Researcher: The target is a putative pre-16S rRNA nuclease from the Patescibacteria group.

Target sequence: MRILGIDYGDKKIGLAFGDSTVGVAVPLDVVPNRGEETIRVFAKRVSAEDIDMIVVGVPLSTGGHHSSAQLDKTRAFIKALEGAISIPVVEEDESYTTAESIRLQREEGSDAEEDALAAMLIVQQYLGRRIERT

Starting minibinder: MSEAERLIGFLERVLERLPPGFKRQLAAALRRLVEVARDPELEEAALDTLRTARRAVVRWYRRNGVPLSDVEAQ

Predicted starting complex, target first:
Amino acid sequence: MRILGIDYGDKKIGLAFGDSTVGVAVPLDVVPNRGEETIRVFAKRVSAEDIDMIVVGVPLSTGGHHSSAQLDKTRAFIKALEGAISIPVVEEDESYTTAESIRLQREEGSDAEEDALAAMLIVQQYLGRRIERT
Amino acid sequence: MSEAERLIGFLERVLERLPPGFKRQLAAALRRLVEVARDPELEEAALDTLRTARRAVVRWYRRNGVPLSDVEAQ
């Protein structure tokens, strides 16, 4: 399966890619969050890149890096995305470990590419869960 | 030189210009992809992932105005 990973944010959205047969994720891009326009861009990218599934990181725990408002916004984004595409959209918990790794990398002077790394780690975590079950 | 070797060589050359956190995570992914590509049944899927990573890096360089001189020409 070809998987697109998304790290949703108010201003910027990180993108990553992984193939479930390979088990390795790579960062793709960071795009501005322009609401519905961005949803249409993602629908075109899904078709153009032959994506089979989208994985969206969600802050399911209250570990200090995300608020319940962020979860609500992320799930509203997921609902809008599901309305625009025909492939599955799944949630992946991005609790403390993922958020902490991103924060540490950002503090080393990284810029726009940090959100793509967050998306990569989300996909990599998802792939790790599936490998363990097989 | 095989396509996998060219893609890996390209990505390794561009790693030096990436932010440290991005460099570290991408390098780890490349090392795993090299190992996966040694399996003939997985080689094409690993190549596809490498091509996707190359496109992402090229897009980043263009957006940030960084020249891709000889690296892109490979």

Modeller: None of these binders has been made or tested; all structures and binding effects are predictions.

Researcher: I'm tempted to drop the binder mutation Thr49Ile from the panel. Would that mean missing a better binder?

Modeller: No, on this parent predicted binding declines sharply. Thr49, in binder helix 3, rests against target Phe17 and Val26. The mutant cannot be placed reliably on the target, so its contacts offer no explanation.

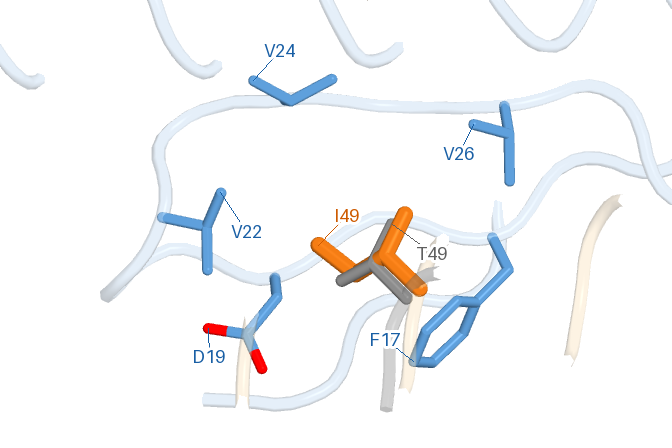
Thr49Ile near target Phe17 and Val26, with the old side chain gray, the new one orange and target residues blue. The close-ups each come from a single predicted structure, whose polar contacts are dashed; the text goes by what most predictions agree on, which may be fewer bonds.

Researcher: True or false: Gln25Asn with Arg63Asn strengthens binding.

Modeller: False; predicted binding is essentially unchanged. In helix 2, the shorter Asn25 keeps target Leu117 but loses Met120. In helix 3, Asn63 gives up a salt bridge to target Asp29, suggesting that bridge is dispensable. The parent stays.

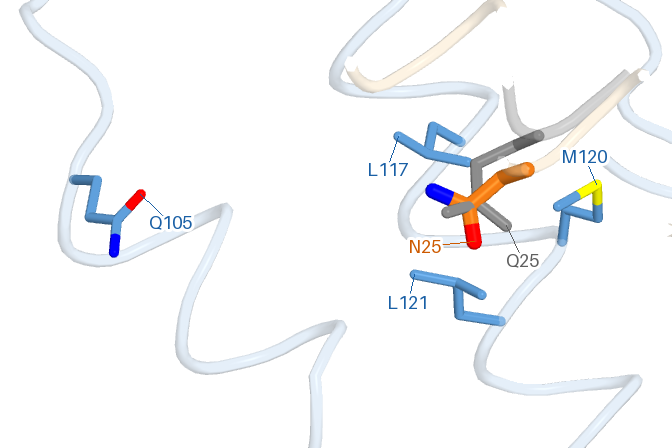
Gln25Asn beside target Leu117 and Met120.

Researcher: Does Gln25His with Thr52Ile improve binding, or is it a liability?

Modeller: It improves predicted binding, and this mutant becomes the parent. His25 keeps target Leu117 and trades Met120 for Leu121. In helix 3, Ile52 keeps target Phe17 and adds Val26. Replacing a hydroxyl with hydrocarbon plausibly suits that nonpolar patch, though neither mutation can be credited alone.

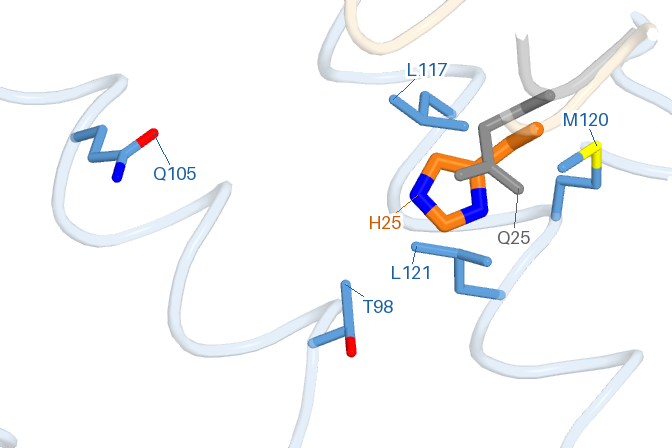
Gln25His beside target Leu117, Met120 and Leu121.

Researcher: Do Gly21Leu, Leu42Lys and Ala56Phe make this binder stickier?

Modeller: Yes, stickier in the predictions, and all three carry forward. Leu21 in helix 2 lies against target Ile102 and Leu117, where glycine only grazed the latter. Phe56 in helix 3 extends alanine's contact with target Leu28 to Pro27, Asp29, Glu113 and Ala116. Loop residue Lys42 largely lets go of target Thr21. Burying more nonpolar surface may explain the combined gain.

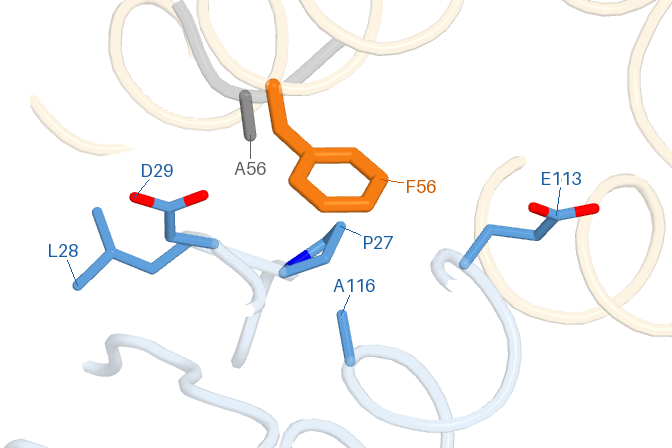
Ala56Phe among target Pro27, Leu28, Asp29, Glu113 and Ala116.

Researcher: Can you tell me whether Asp48Arg with Phe56Ala damages the interface?

Modeller: Yes, binding is expected to suffer. Asp48 in helix 3 forms a salt bridge with target Arg2, whereas Arg48 puts two positive charges together. Ala56 retains only target Pro27 and Leu28. Either repulsion or the missing ring could be responsible.

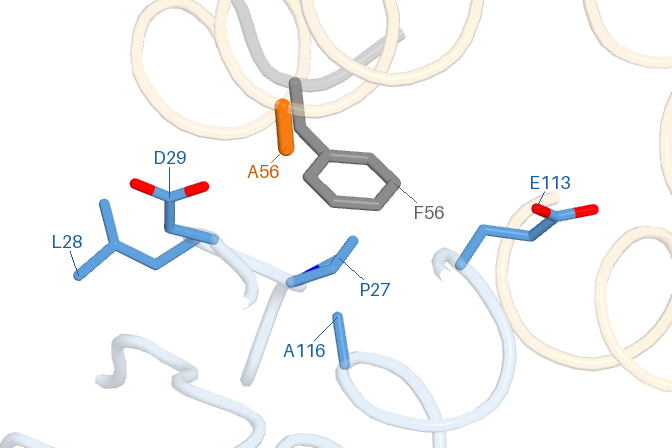
Phe56Ala near target Pro27, Leu28 and Ala116.

Researcher: Should Pro19Arg with Ala29Asp be avoided?

Modeller: Not necessarily; the pair is predicted to be neutral, and the parent stays. Loop residue Pro19 skims target Asp111, while arginine finds no lasting partner. In helix 2, Asp29 meets target Met120 more fully than alanine does. Neighboring binder residues both gain and lose contacts, which may balance out.

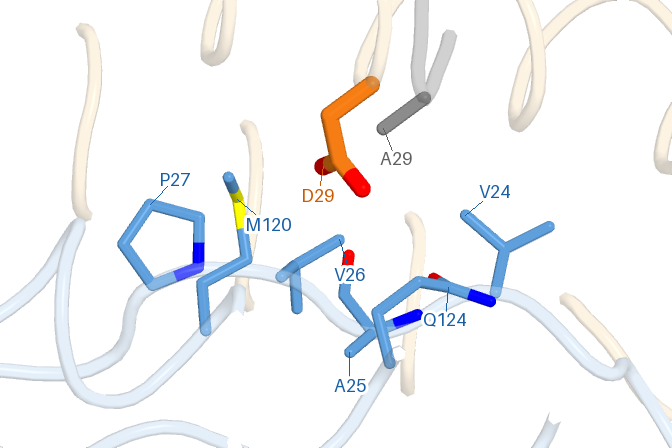
Ala29Asp near target Val24, Ala25 and Met120.

Researcher: I'm tempted to drop Phe56Ile with Arg63Leu. Would I miss a better binder?

Modeller: No, drop it; computed binding declines. Ile56 holds target Pro27 and Leu28 but loses Asp29, Glu113 and Ala116, and Leu63 cannot form the salt bridge to target Asp29. Since losing that bridge was tolerated earlier, I suspect the ring, but this pair doesn't isolate it.

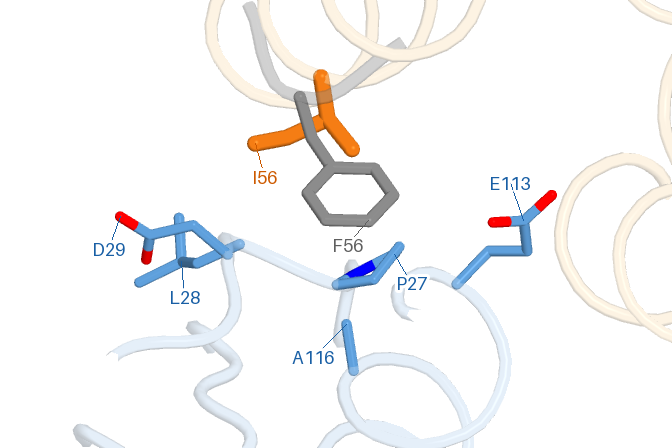
Phe56Ile near target Pro27, Leu28 and Glu113.

Researcher: True or false: Ala45Trp strengthens binding.

Modeller: False; modelled binding hardly changes, so alanine stays. Ala45 in helix 3 brushes target Asp19, Thr21 and Val22. Tryptophan settles against Thr21 alone, so its bulk probably finds little to fill.

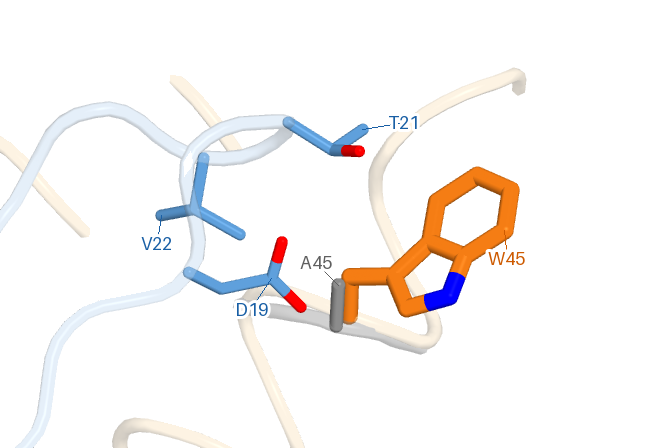
Ala45Trp beside target Asp19, Thr21 and Val22.

Researcher: Does Arg55Glu with Arg59Lys improve binding, or is it a liability?

Modeller: Neither; the prediction is neutral, and the parent stands. Both sit in helix 3. Arg55 scarcely reaches target Leu28, so glutamate has little contact to lose. Lys59 gives up a hydrogen bond to that leucine's backbone, but its positive charge preserves the salt bridge to target Asp29.

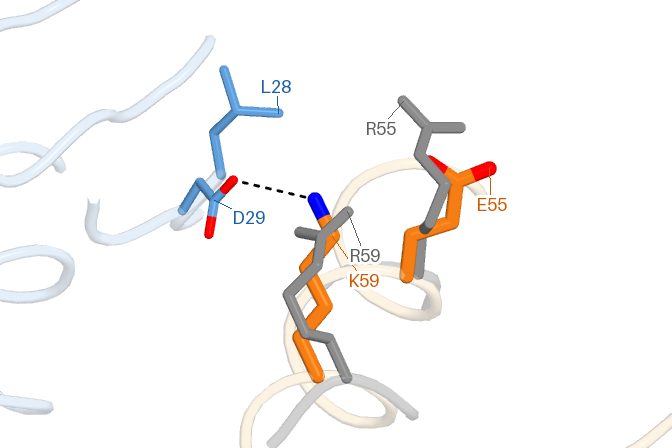
Arg59Lys and Arg55Glu near target Leu28 and Asp29.

Researcher: Does Arg59Asn make the binder stickier?

Modeller: No, it is modelled as about equally sticky and isn't kept. The short, uncharged asparagine loses both target Leu28 and Asp29, while binder Arg32 gains a hydrogen bond to target Gln124. Either that compensates or the salt bridge contributes little, as is common when water competes for the charges.

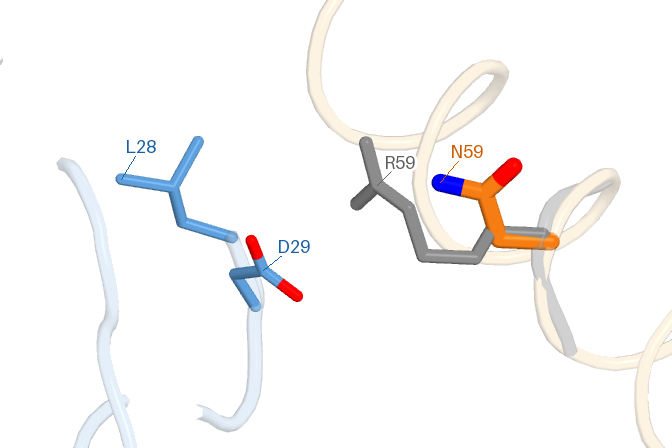
Arg59Asn near target Leu28 and Asp29.

Researcher: Can you tell me whether Leu21Met, Ala29Phe and Asp48Phe together damage the interface?

Modeller: Yes, predicted binding suffers. Met21 keeps leucine's partners, and Phe29 spreads over target Val24, Met120, Leu121 and Gln124. Phe48 leans on target Arg2 and Phe17 but forfeits the salt bridge. That loss might outweigh the added packing, though the three effects can't be separated.

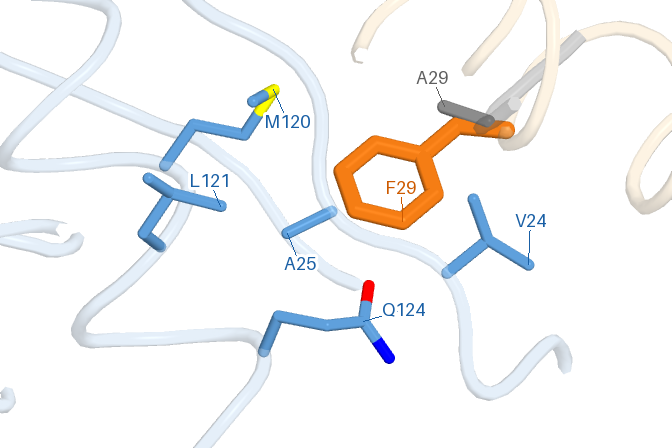
Ala29Phe among target Val24, Met120, Leu121 and Gln124.

Researcher: Should Phe56Gly with Arg63Tyr be avoided?

Modeller: Yes, computed binding drops. Gly56 makes only glancing contact with target Pro27 and Leu28, and Tyr63 exchanges the bridge to target Asp29 for contact with Ala112. Glycine removes the ring's packing and may also loosen the helix.

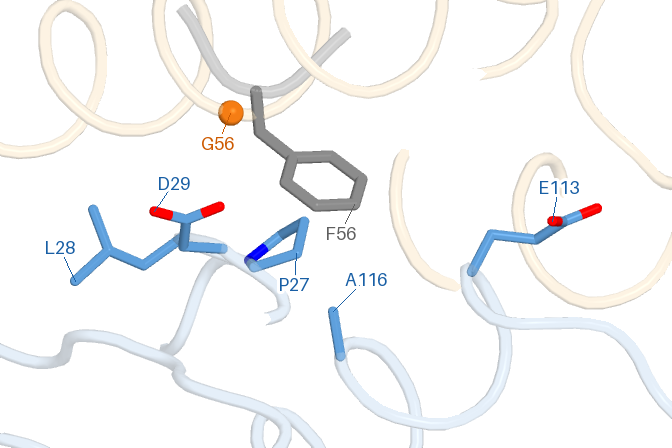
Phe56Gly near target Pro27, Leu28 and Ala116.

Researcher: I'm tempted to drop the mutant combining Lys42Leu, Ile52Asp and Phe56Ala. Would I miss a better binder?

Modeller: No, predicted binding declines steeply. Leu42 regains target Thr21, but Ala56 touches only target Leu28. Asp52 forms a salt bridge with target Arg2, yet loses Val26 and puts a charge against Phe17 and Leu28. Stripping water from that charge probably adds to the cost of losing the ring.

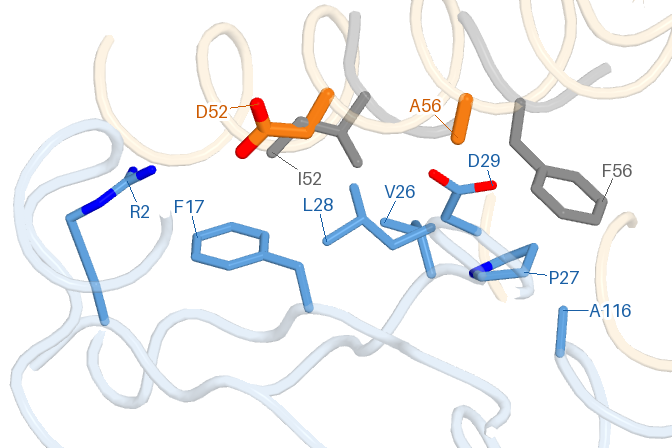
Phe56Ala and Ile52Asp near target Arg2, Phe17, Val26 and Leu28.

Researcher: True or false: Val36Leu strengthens binding.

Modeller: False; expected binding is about the same, and valine stays. Either side chain at this helix 2 position rests on target Val22, so the extra carbon seems to add little.

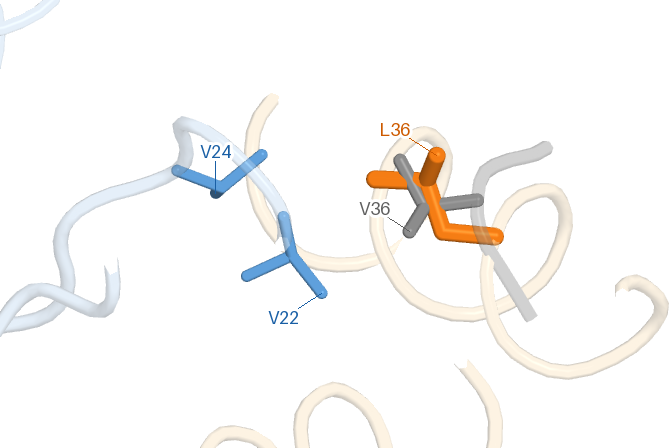
Val36Leu beside target Val22 and Val24.

Researcher: Does Thr49Ile improve binding on the current parent, or is it a liability?

Modeller: It improves predicted binding and joins the parent. Here Thr49 contacts only target Val26, whereas Ile49 also reaches Phe17, Asp19, Val22 and Val24. That mostly nonpolar patch appears to suit isoleucine, even though binder Phe56 and Arg63 lose target Asp29. The same mutation fared very badly in the starting design. Perhaps the intervening mutations seat helix 3 so that isoleucine fits.

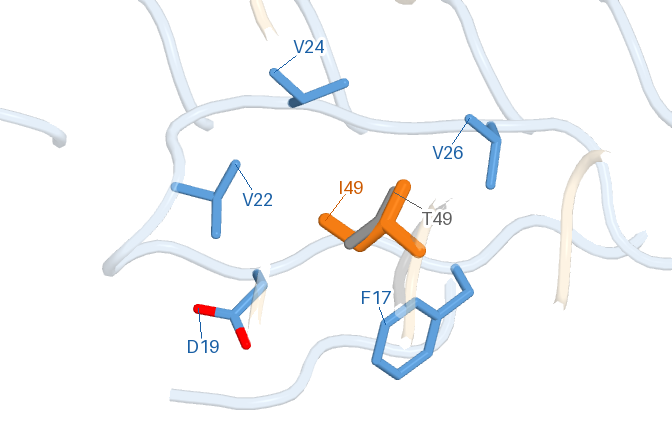
Thr49Ile among target Phe17, Asp19, Val22, Val24 and Val26.

Researcher: Do His25Gln, Ile49Thr and Phe56Ala make the binder stickier?

Modeller: No, far less sticky by prediction. Gln25 swaps target Met120 for Leu117, Thr49 keeps just target Phe17 and Val26, and Ala56 just target Leu28. These reversions thin the packing at two helix 3 sites, and new hydrogen bonds elsewhere apparently can't compensate.

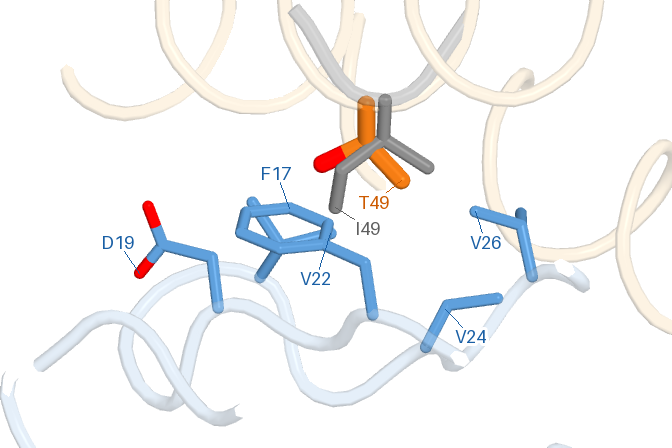
Ile49Thr near target Phe17, Val22, Val24 and Val26.

Researcher: Can you tell me whether Leu26Asp damages the interface?

Modeller: Yes, modelled binding suffers greatly. Leu26 in helix 2 nestles against target Pro27 and Met120, while aspartate only grazes Pro27 and Leu117. Binder Leu21 and Phe22 also lose target Leu117. A charge here likely disrupts the nonpolar cluster, despite a new salt bridge from binder Lys23 to target Glu114.

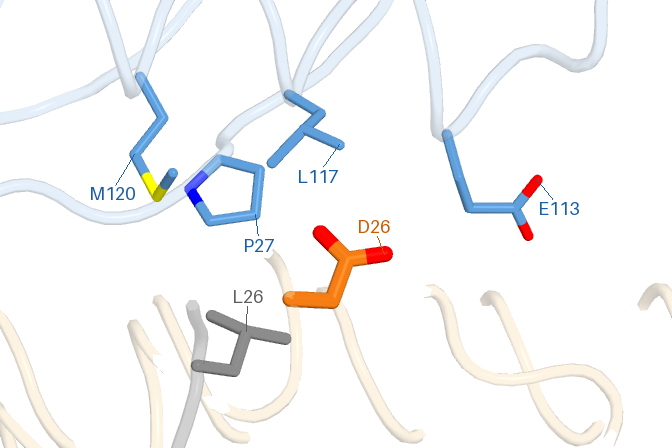
Leu26Asp near target Pro27, Leu117 and Met120.

Researcher: Should Phe56Val be avoided?

Modeller: Yes, predicted binding drops sharply. Valine keeps target Pro27 and Leu28 but misses Glu113 and Ala116, and binder Ile52 and Ala53 lose packing too. This single mutation isolates position 56, suggesting that the ring matters because it spans from the target's strand to its helix.

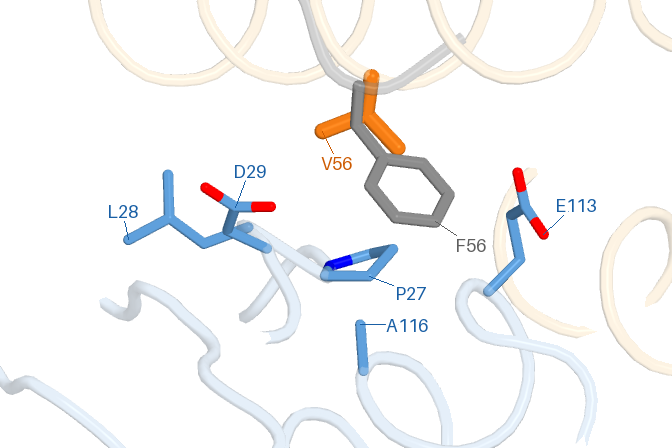
Phe56Val near target Pro27, Leu28, Glu113 and Ala116.

Researcher: Which design comes out best overall?

Modeller: The one carrying Gly21Leu, Gln25His, Leu42Lys, Thr49Ile, Thr52Ile and Ala56Phe. It is predicted to bind far better than the start, with a confidently modelled interface.

Its sequence: MSEAERLIGFLERVLERLPPLFKRHLAAALRRLVEVARDPEKEEAALDILRIARRFVVRWYRRNGVPLSDVEAQ

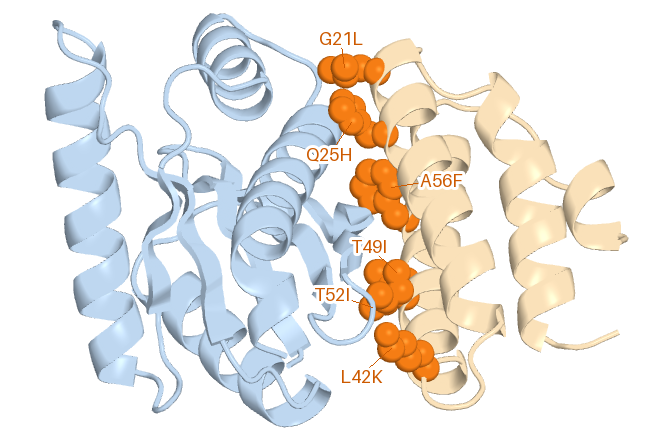
The whole final complex, with the target pale blue, the binder pale orange and side chains that differ from the start as orange spheres.

Researcher: What does this target want from a binder?

Modeller: The predictions favor nonpolar packing across two surfaces. On the target's strands, binder Ile49 and Ile52 cover the patch around Phe17 and Val26, although Ile49 helps only in the later parent. On the target's helices, binder Leu21, Phe22, His25 and Leu26 gather around Leu117, Met120 and Leu121. The aromatic ring of binder Phe56 links the two surfaces. An acid at binder position 48, facing target Arg2, also looks worth keeping, though it never changes alone.

They disfavor a smaller side chain at binder position 56, and aspartate at 26 or, less certainly, 52. Extra bulk at 36 or 45 brings no predicted gain, and the salt bridges from 59 and 63 to target Asp29 each appear dispensable.